The starting design is a nanobody of 124 residues, set against a RelE/ParE family toxin from a type II toxin-antitoxin system. Residues are numbered sequentially along each chain, without an antibody numbering scheme. Every structure and effect described here is computed, and no binding measurement enters into it.

Target sequence: MRLFMFTSQAKDDLHAFAGDEAGSKLPSKYAPWGLTGTLGSRESPPHKFPRKAIEQAISTDGFQLWRMKSKG

Starting design: DVQLVESGGGLVHPGGSLRLSCAASGRTSDIPSMGWFRQAPGKDREFVAAIRLSKDPRYYADSVQGRFTISRDNDKNSVYLQMNSLKPEDTAVYYCAAPSPEEISFLLVLDDYWGRGTQVTVSS

Co-folded model of the target and the binder:
């Protein structure tokens, strides 16, 4: 499964994985979303996030959110 | 707010085991998940494991799958990381983390509340 990576322009450090290039299922609460890249089926997600869990969330909910905010 | 306190780190030989604990206190009733990240010197933080607190799926980084087990104790508001077959590359500071439930649902990644970390060193 190809993954599409997005960054929210409304909420700092908020990112998403989606199943389509348009990000048609991304939550509108954090819109607008900007496409920042893609991952082919053999490429590893950033920060070693588990691809299988991301794919399950996309299948179930249409997206998987993630955030890596600096402490303090 | 939520406070997270890690414990259980230490020095072990390769092939050894450690059990990390993370106790949560404060406003814990709405936290959707908890988990562990780690950071070795000069590297980015990386995901290790997470558990959903309202359902029971567990998630692991590929590099620890089969060696590490995350579990929870709801009565103590705690999660645990059982680390077996430890390798030198597992050497890092391990952080417990949780998201803020008010802003983000269905978050696999834990980032709004972080503990101070506990050092794990795997060395001969």
């Amino acid at each position: 499964m190809r993954l599409f990576m997005f960054t929210s322009q409304a909420k700092d450090d908020l990112h998403a994985f989606a199943g389509d290039e348009a990000g048609s299922k991304l939550p509108s609460k954090y819109a607008p979303w900007g496409l920042t890249g893609t991952l082919g089926s053999r490429e590893s997600p950033p920060h070693k996030f588990p691809r299988k869990a991301i794919e399950q969330a996309i299948s179930t909910d249409g997206f998987q959110l993630w955030r890596m905010k600096s402490k303090g | 707010d939520v406070q997270l306190v890690e414990s259980g780190g230490g020095l072990v030989h390769p092939g050894g085991s450690l059990r990390l604990s993370c106790a949560a206190s404060g406003r814990t009733s709405d936290i959707p998940s908890m988990g562990w990240f780690r950071q070795a010197p000069g590297k980015d933080r990386e995901f290790v494991a997470a558990i959903r607190l309202s359902k029971d799926p567990r998630y692991y980084a590929d590099s620890v799958q089969g060696r590490f087990t995350i579990s929870r104790d709801n009565d103590k508001n705690s999660v645990y990381l059982q680390m077996n077959s430890l390798k030198p590359e597992d050497t890092a500071v391990y952080y417990c983390a949780a998201p803020s439930p008010e802003e983000i649902s269905f978050l696999l990644v834990l980032d709004d509340y972080w503990g101070r970390g506990t050092q794990v060193t795997v060395s001969s």

The binder uses both its framework and its CDR3 loop. Framework residues F37, R45, E46 and F47 cover the target's H47 to P50 loop and M68, while W114 reaches the target's K71. From CDR2, the binder's Y59 rests on the target's helical A53. CDR3 runs along the target's strand from Q64 to R67, with the binder's E103 and D112 forming salt bridges to the target's K11 and R67, respectively. This is the first working design.

Trial 1 makes two replacements in CDR3, F to N at position 106 and D to F at position 111. The binder's F106 lies against the target's D61 and hydrogen-bonds to Q64 through its backbone, while D111 touches the target's R67 and M68. The variant is predicted to be a better binder, and it becomes the working design. N106 hydrogen-bonds to the target's D61 and Q64 and to the backbone of F63 and L65, and F111 pairs backbone to backbone with R67 and K69. A small amide seems suited to this polar strand edge, although the two replacements cannot be credited separately.

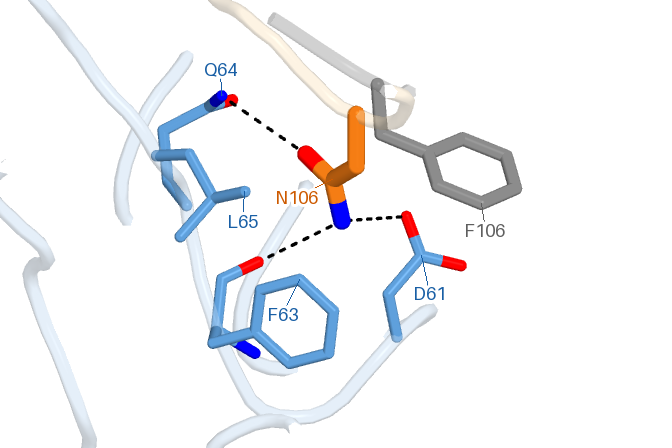
F to N at position 106 beside the target's D61, F63, Q64 and L65, with the old side chain gray, the new one orange and target residues blue. Only one of the repeated predictions is pictured each time, with dashes for its possible hydrogen bonds; the discussion ignores those that don't recur across predictions.

Trial 2 changes V to F at position 109, where the valine touches the target's F49 and shares backbone hydrogen bonding with R67. Modeling suggests that the binder gains affinity, and the replacement is carried forward. The ring keeps those contacts and also reaches the target's P50, A53, Q64 and W66. It probably fills a largely nonpolar hollow between loop, helix and strand that valine is too small to occupy.

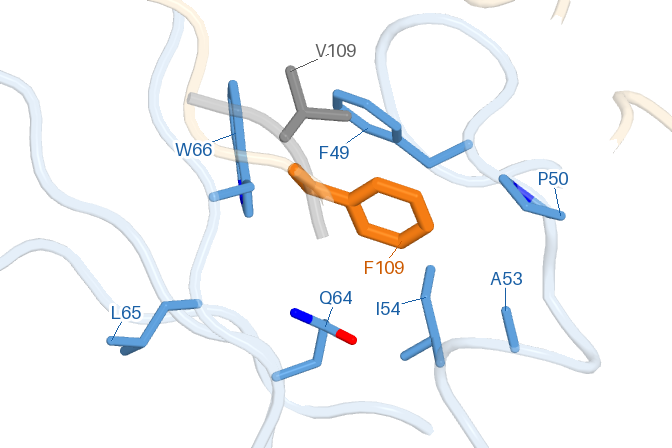
V to F at position 109 among the target's F49, P50, A53, Q64 and W66.

Trial 3 combines I to L at position 104 with D to P at position 112. I104 rests against the target's Y30 and L65, while D112 forms a salt bridge with R67 and touches K69. Predicted binding is lower, so the working design stands. L104 finds no lasting contact, and P112 turns to the target's K71. The salt bridge disappears, as does the backbone bond between the binder's F111 and the target's K69. Proline, which has no charge and constrains the backbone, may disturb this end of the loop.

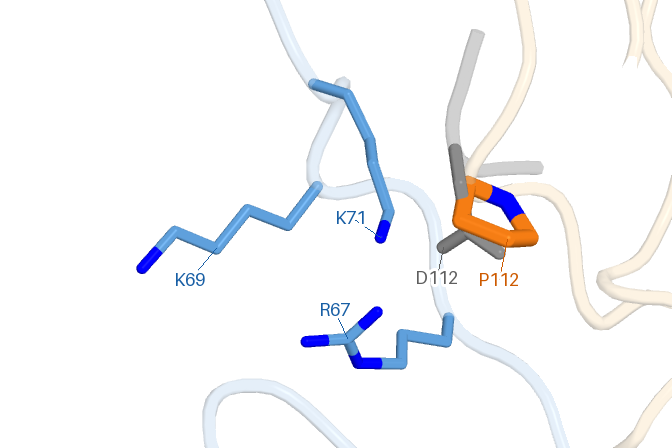
D to P at position 112 near the target's R67, K69 and K71.

Trial 4 pairs L to D at position 110 with D to W at position 112. L110 lies along the target's L65, W66 and R67, and D112 bridges to R67. Together the replacements are likely to be neutral for binding, and neither is kept. D110 takes over the salt bridge, while W112 spreads across the target's D13, R67 and K69. The acidic and nonpolar roles have roughly changed places, which may explain the balance.

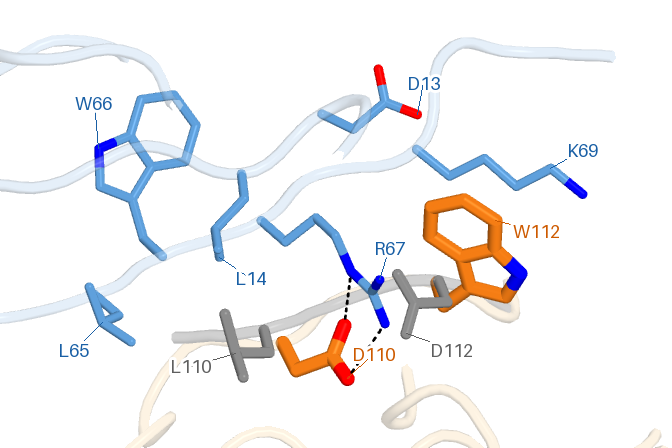
L to D at position 110 and D to W at position 112, with the target's D13, L65, W66, R67 and K69.

Trial 5 introduces I to K at position 104, which touches the target's Y30 and L65, and F to Y at position 109, which occupies the hollow by F49 and W66. The binder may well hold the target less avidly, and the pair is set aside. K104 has no stable partner, and Y109 keeps most of the ring's contacts but loses the target's A53. The hydroxyl may fit the hollow poorly, or the lysine may be unwelcome near the target's K11 and K29; this trial cannot distinguish the two.

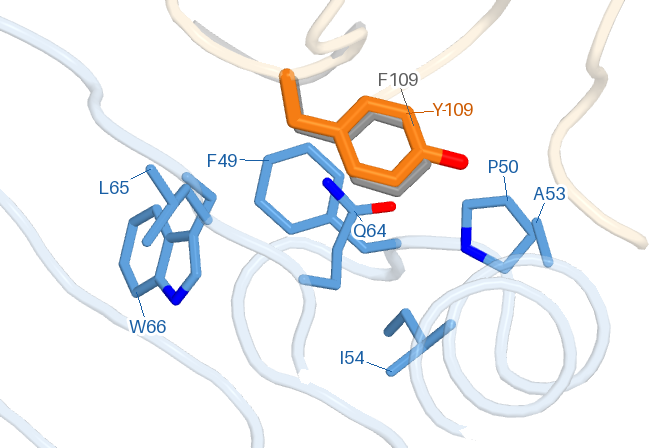
F to Y at position 109 among the target's F49, P50, A53, Q64 and W66.

Trial 6 makes L to S at position 110, which covers the target's L65 to R67, and D to E at position 112, the partner of R67. The variant looks, in the model, like a worse binder than the working design and is dropped. S110 only grazes R67, and E112 touches K69 but forms no salt bridge despite keeping the charge. Nothing appears to make up for the lost nonpolar cover and ion pair, as something may have in trial 4.

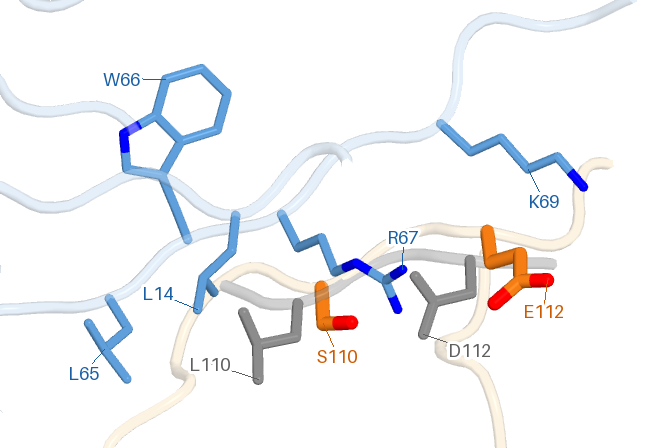
L to S at position 110 and D to E at position 112, near the target's L65, W66, R67 and K69.

Trial 7 changes only I to E at position 104, next to the target's Y30 and L65. Modeling suggests that the binder retains its affinity, and the isoleucine stays. E104 trades those contacts for a salt bridge with the target's K29. Nearby, the binder's E103 gains a bridge to R67 and its E102 loses one to K11, so the charges seem to exchange partners without net benefit.

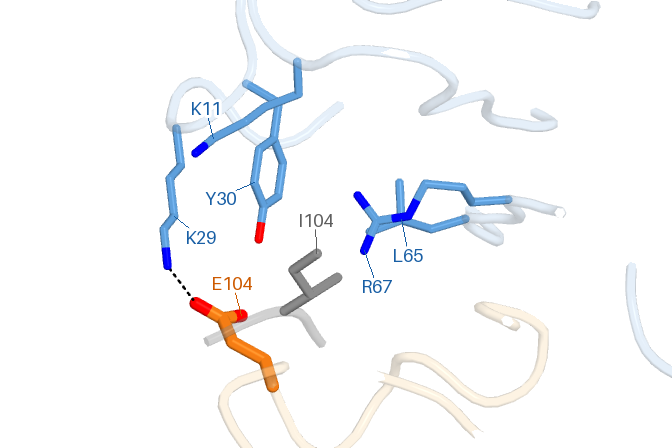
I to E at position 104 with the target's K11, K29, Y30 and L65.

Trial 8 tests I to A at position 104, removing most of the side chain that meets the target's Y30 and L65. Computed binding is steady, and the working design is unchanged. A104 makes no persistent contact, which suggests that the isoleucine contributes little even though it touches the target.

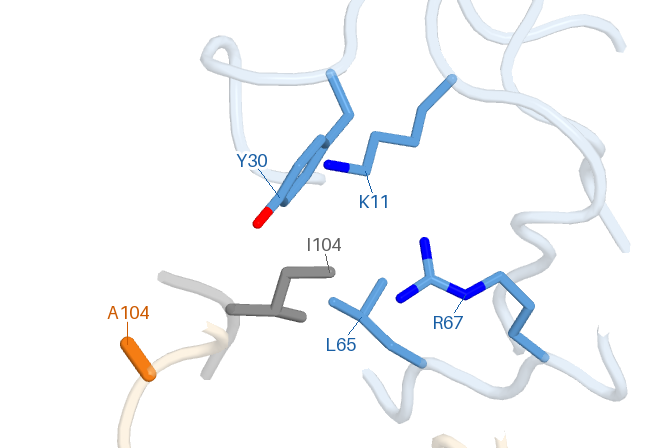
I to A at position 104 with the target's K11, Y30, L65 and R67.

Trial 9 replaces L with N at position 110, where the leucine lies over the target's L65, W66 and R67. This is likely to be detrimental to binding, and it is not adopted. N110 is left with only a faint contact to R67. As the sole change, it points to a real contribution from the leucine, which a neutral polar side chain of similar size does not supply.

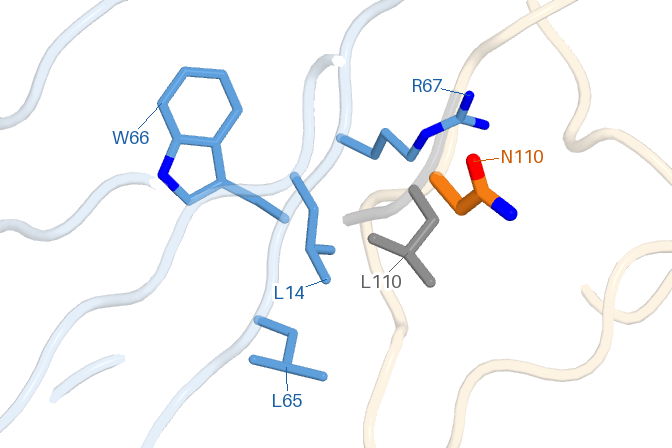
L to N at position 110 beside the target's L65, W66 and R67.

Trial 10 joins E to D at position 103 with I to E at position 104. The backbone of E103 hydrogen-bonds to the target's K29 and Y30, and I104 touches Y30 and L65. The binder may well hold the target just as before, and neither replacement is retained. D103 has no regular partner, while E104 again bridges to K29. This stretch of CDR3 appears to tolerate rearrangement.

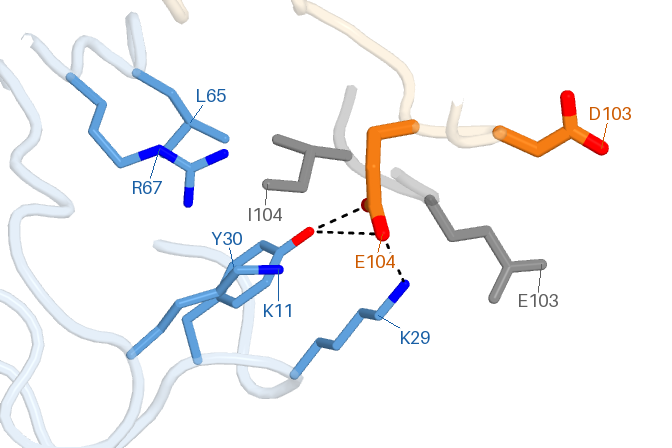
E to D at position 103 and I to E at position 104, near the target's K11, K29, Y30 and L65.

Trial 11 changes F to K at position 109, whose ring contacts the target's F49, P50, A53, Q64 and W66. The variant is predicted to be a far worse binder and is discarded. K109 keeps the backbone pairing with R67, but of the ring's partners only F49 remains. A slender, charged side chain presumably leaves the hollow underfilled and is costly to shield from water.

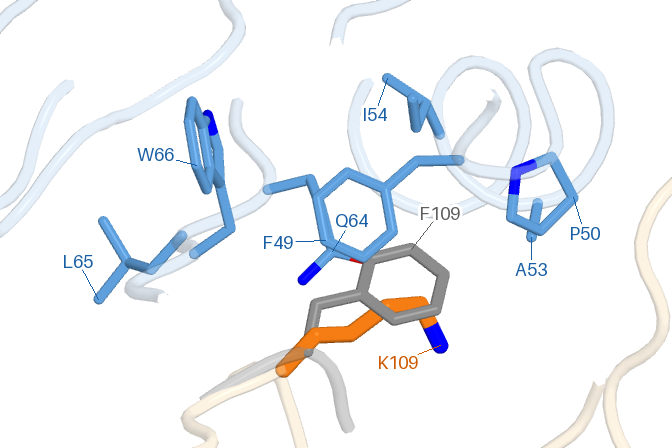
F to K at position 109 among the target's F49, P50, A53, Q64 and W66.

Trial 12 makes F to L at position 109, in the same hollow, and D to S at position 112, which bridges to the target's R67. Modeling suggests a large loss of affinity, so the working design stands. L109 still touches the target's F49, Q64 and W66 but falls short of P50 and A53. S112 offers R67 only a hydrogen bond, and the binder's F111 loses its backbone bond to K69. Both poorer filling and the missing charge could contribute.

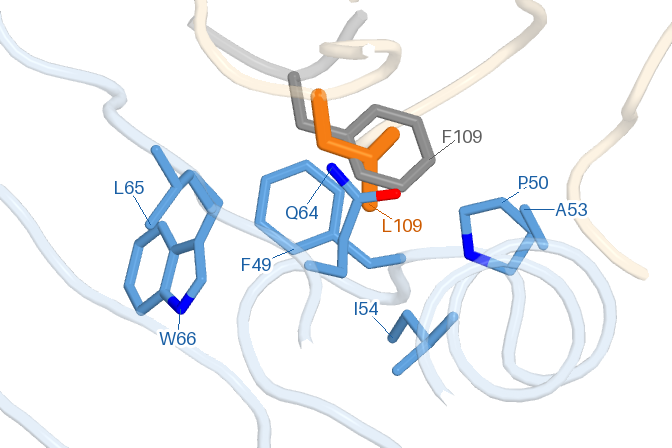
F to L at position 109 among the target's F49, P50, A53, Q64 and W66.

Trial 13 takes I to L at position 104 by itself, at the contact with the target's Y30 and L65. Predicted binding holds level, and the replacement is not kept. L104 touches Y30 alone. Its neutrality here suggests that the proline at position 112 was the main liability in trial 3.

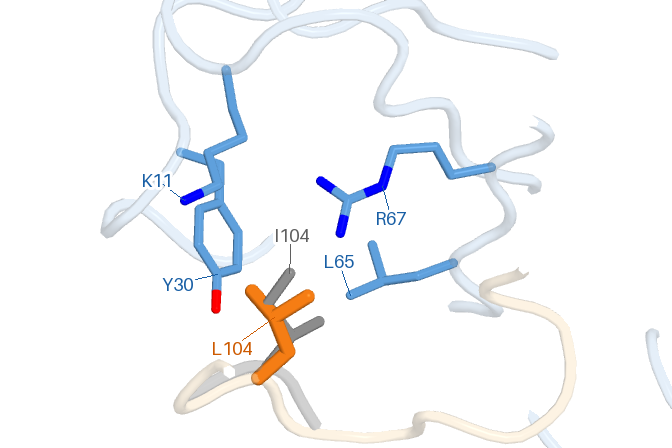
I to L at position 104 with the target's K11, Y30, L65 and R67.

Trial 14 combines Y to V at position 59, in CDR2, with S to F at position 105. Y59 rests on the target's A53, and S105 only brushes F63. The pair is likely to be beneficial for binding, and both enter the working design. V59 touches the target's P50 as well as A53, while F105 lies against K29 and Y30. Each adds nonpolar contact, so either or both could account for the gain.

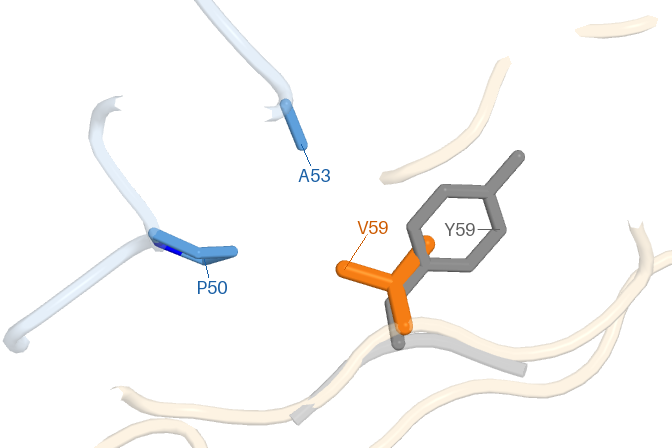
Y to V at position 59 beside the target's P50 and A53.

Trial 15 introduces D to G at position 56, a CDR2 residue with no sustained target contact, and L to Y at position 107, which touches the target's L65. The binder may well hold the target more avidly, and both replacements are carried forward. Neither new residue settles against the target, although the binder's N106 gains contact with F63. The contacts do not explain this result.

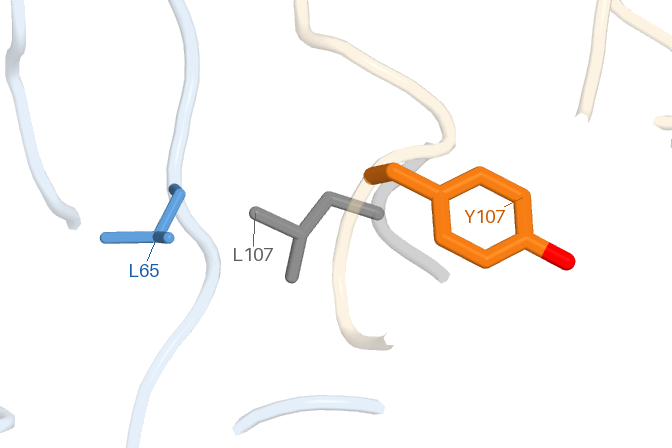
L to Y at position 107 near the target's L65.

Trial 16 makes E to D at position 103, where the glutamate now hydrogen-bonds to the target's Y30. The modelled variant looks like neither a better nor a worse binder, and E103 remains. D103 just reaches the target's K29, while the binder's E102 takes up the bond to Y30 and gains a salt bridge with R67. The neighboring acid seems able to compensate.

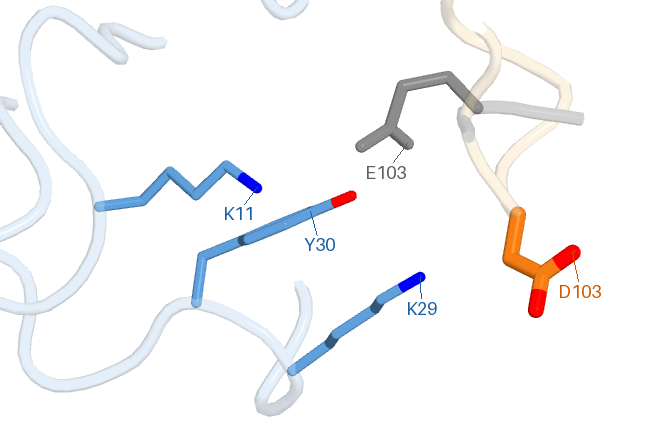
E to D at position 103 with the target's K11, K29 and Y30.

Trial 17 pairs N to Q at position 106 with D to L at position 112. N106 hydrogen-bonds to the target's D61 and Q64 and to the backbone of F63 and L65, while D112 bridges to R67 and touches K69. Modeling suggests that the binder loses affinity, and the pair is rejected. Q106 keeps most of these bonds but loses the one to Q64, and L112 touches only K69. The longer amide may fit less precisely, but the lost salt bridge is an equally plausible cause.

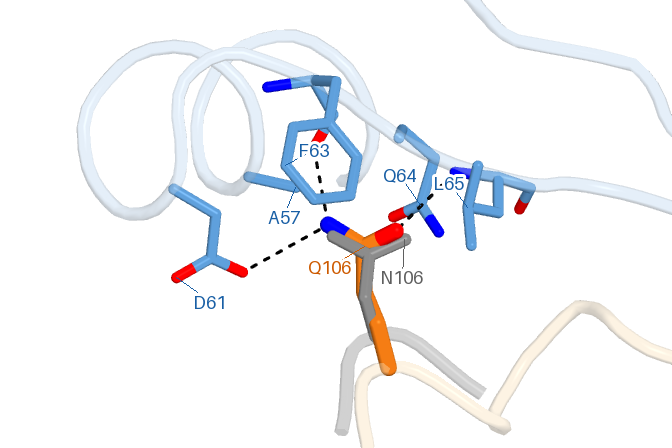
N to Q at position 106 beside the target's D61, F63, Q64 and L65.

Trial 18 makes F to R at position 111 and D to T at position 112. F111 pairs through its backbone with the target's R67 and K69, and D112 forms the salt bridge to R67. Predicted binding is much lower, and the working design is kept. R111 loses the backbone bond to K69, T112 makes only a hydrogen bond to R67, and the binder's F109 slips from the target's A53. Adding a positive charge while removing a negative one probably suits this basic stretch of the target badly.

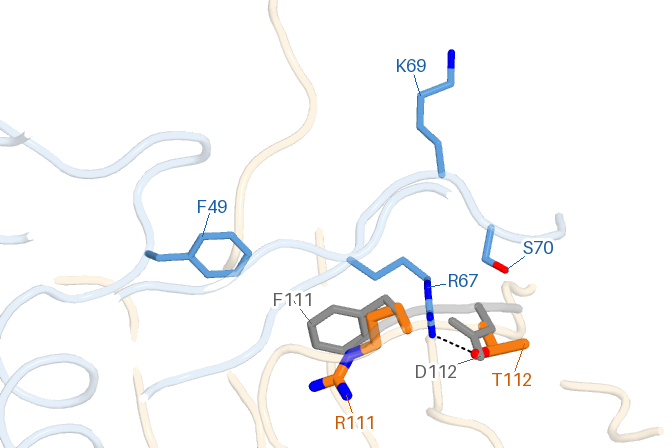
F to R at position 111 and D to T at position 112, with the target's F49, R67, K69 and S70.

The best design overall is the one established in trial 15, which differs from the start by G56, V59, F105, N106, Y107, F109 and F111. It is predicted to bind far better than the starting design, and its interface is modelled with confidence. In this model the binder's F105 lies against the target's F63, so its partners are less settled than trial 14 alone implies.

Final design: DVQLVESGGGLVHPGGSLRLSCAASGRTSDIPSMGWFRQAPGKDREFVAAIRLSKGPRVYADSVQGRFTISRDNDKNSVYLQMNSLKPEDTAVYYCAAPSPEEIFNYLFLFDYWGRGTQVTVSS

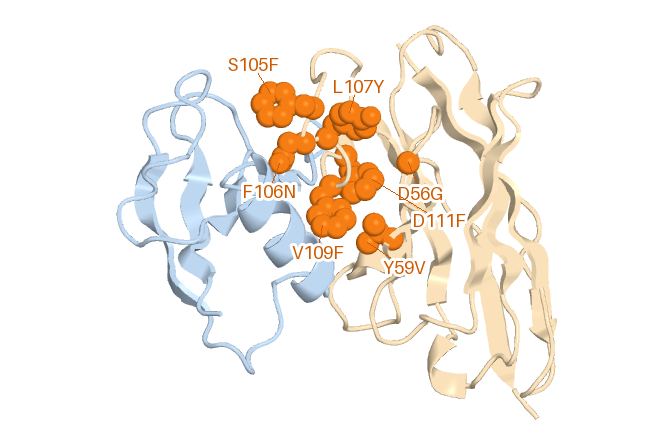
The whole final complex, with the target pale blue, the binder pale orange and the side chains that differ from the start as orange spheres.

The predictions favor a binder whose CDR3 follows the target's F63 to K69 segment, while its framework covers H47 to P50 and M68. The clearest preference is for phenylalanine at binder position 109, filling the hollow lined by the target's F49, P50, A53, Q64 and W66. Valine and lysine each do worse there, as do the paired variants carrying leucine or tyrosine. Leucine at binder position 110 is favored over a neutral polar residue as cover for the target's L65 and W66.

Around this core, the preferred designs have asparagine at binder position 106 to hydrogen-bond along the strand edge, phenylalanine at 111 with its backbone paired to the target's R67 and K69, and aspartate at 112 to meet R67. The evidence for these comes from paired replacements, as it does for the residues kept at 56, 59, 105 and 107. The only variant that gives up D112 without a predicted loss supplies an aspartate at 110 and a tryptophan at 112. Binder positions 103 and 104 appear tolerant of the acidic and, at 104, nonpolar alternatives tried. The predictions argue against underfilling the hollow or placing a charge in it, against removing the acid beside the target's R67 without a substitute, and, more tentatively, against adding positive charge near this already basic surface.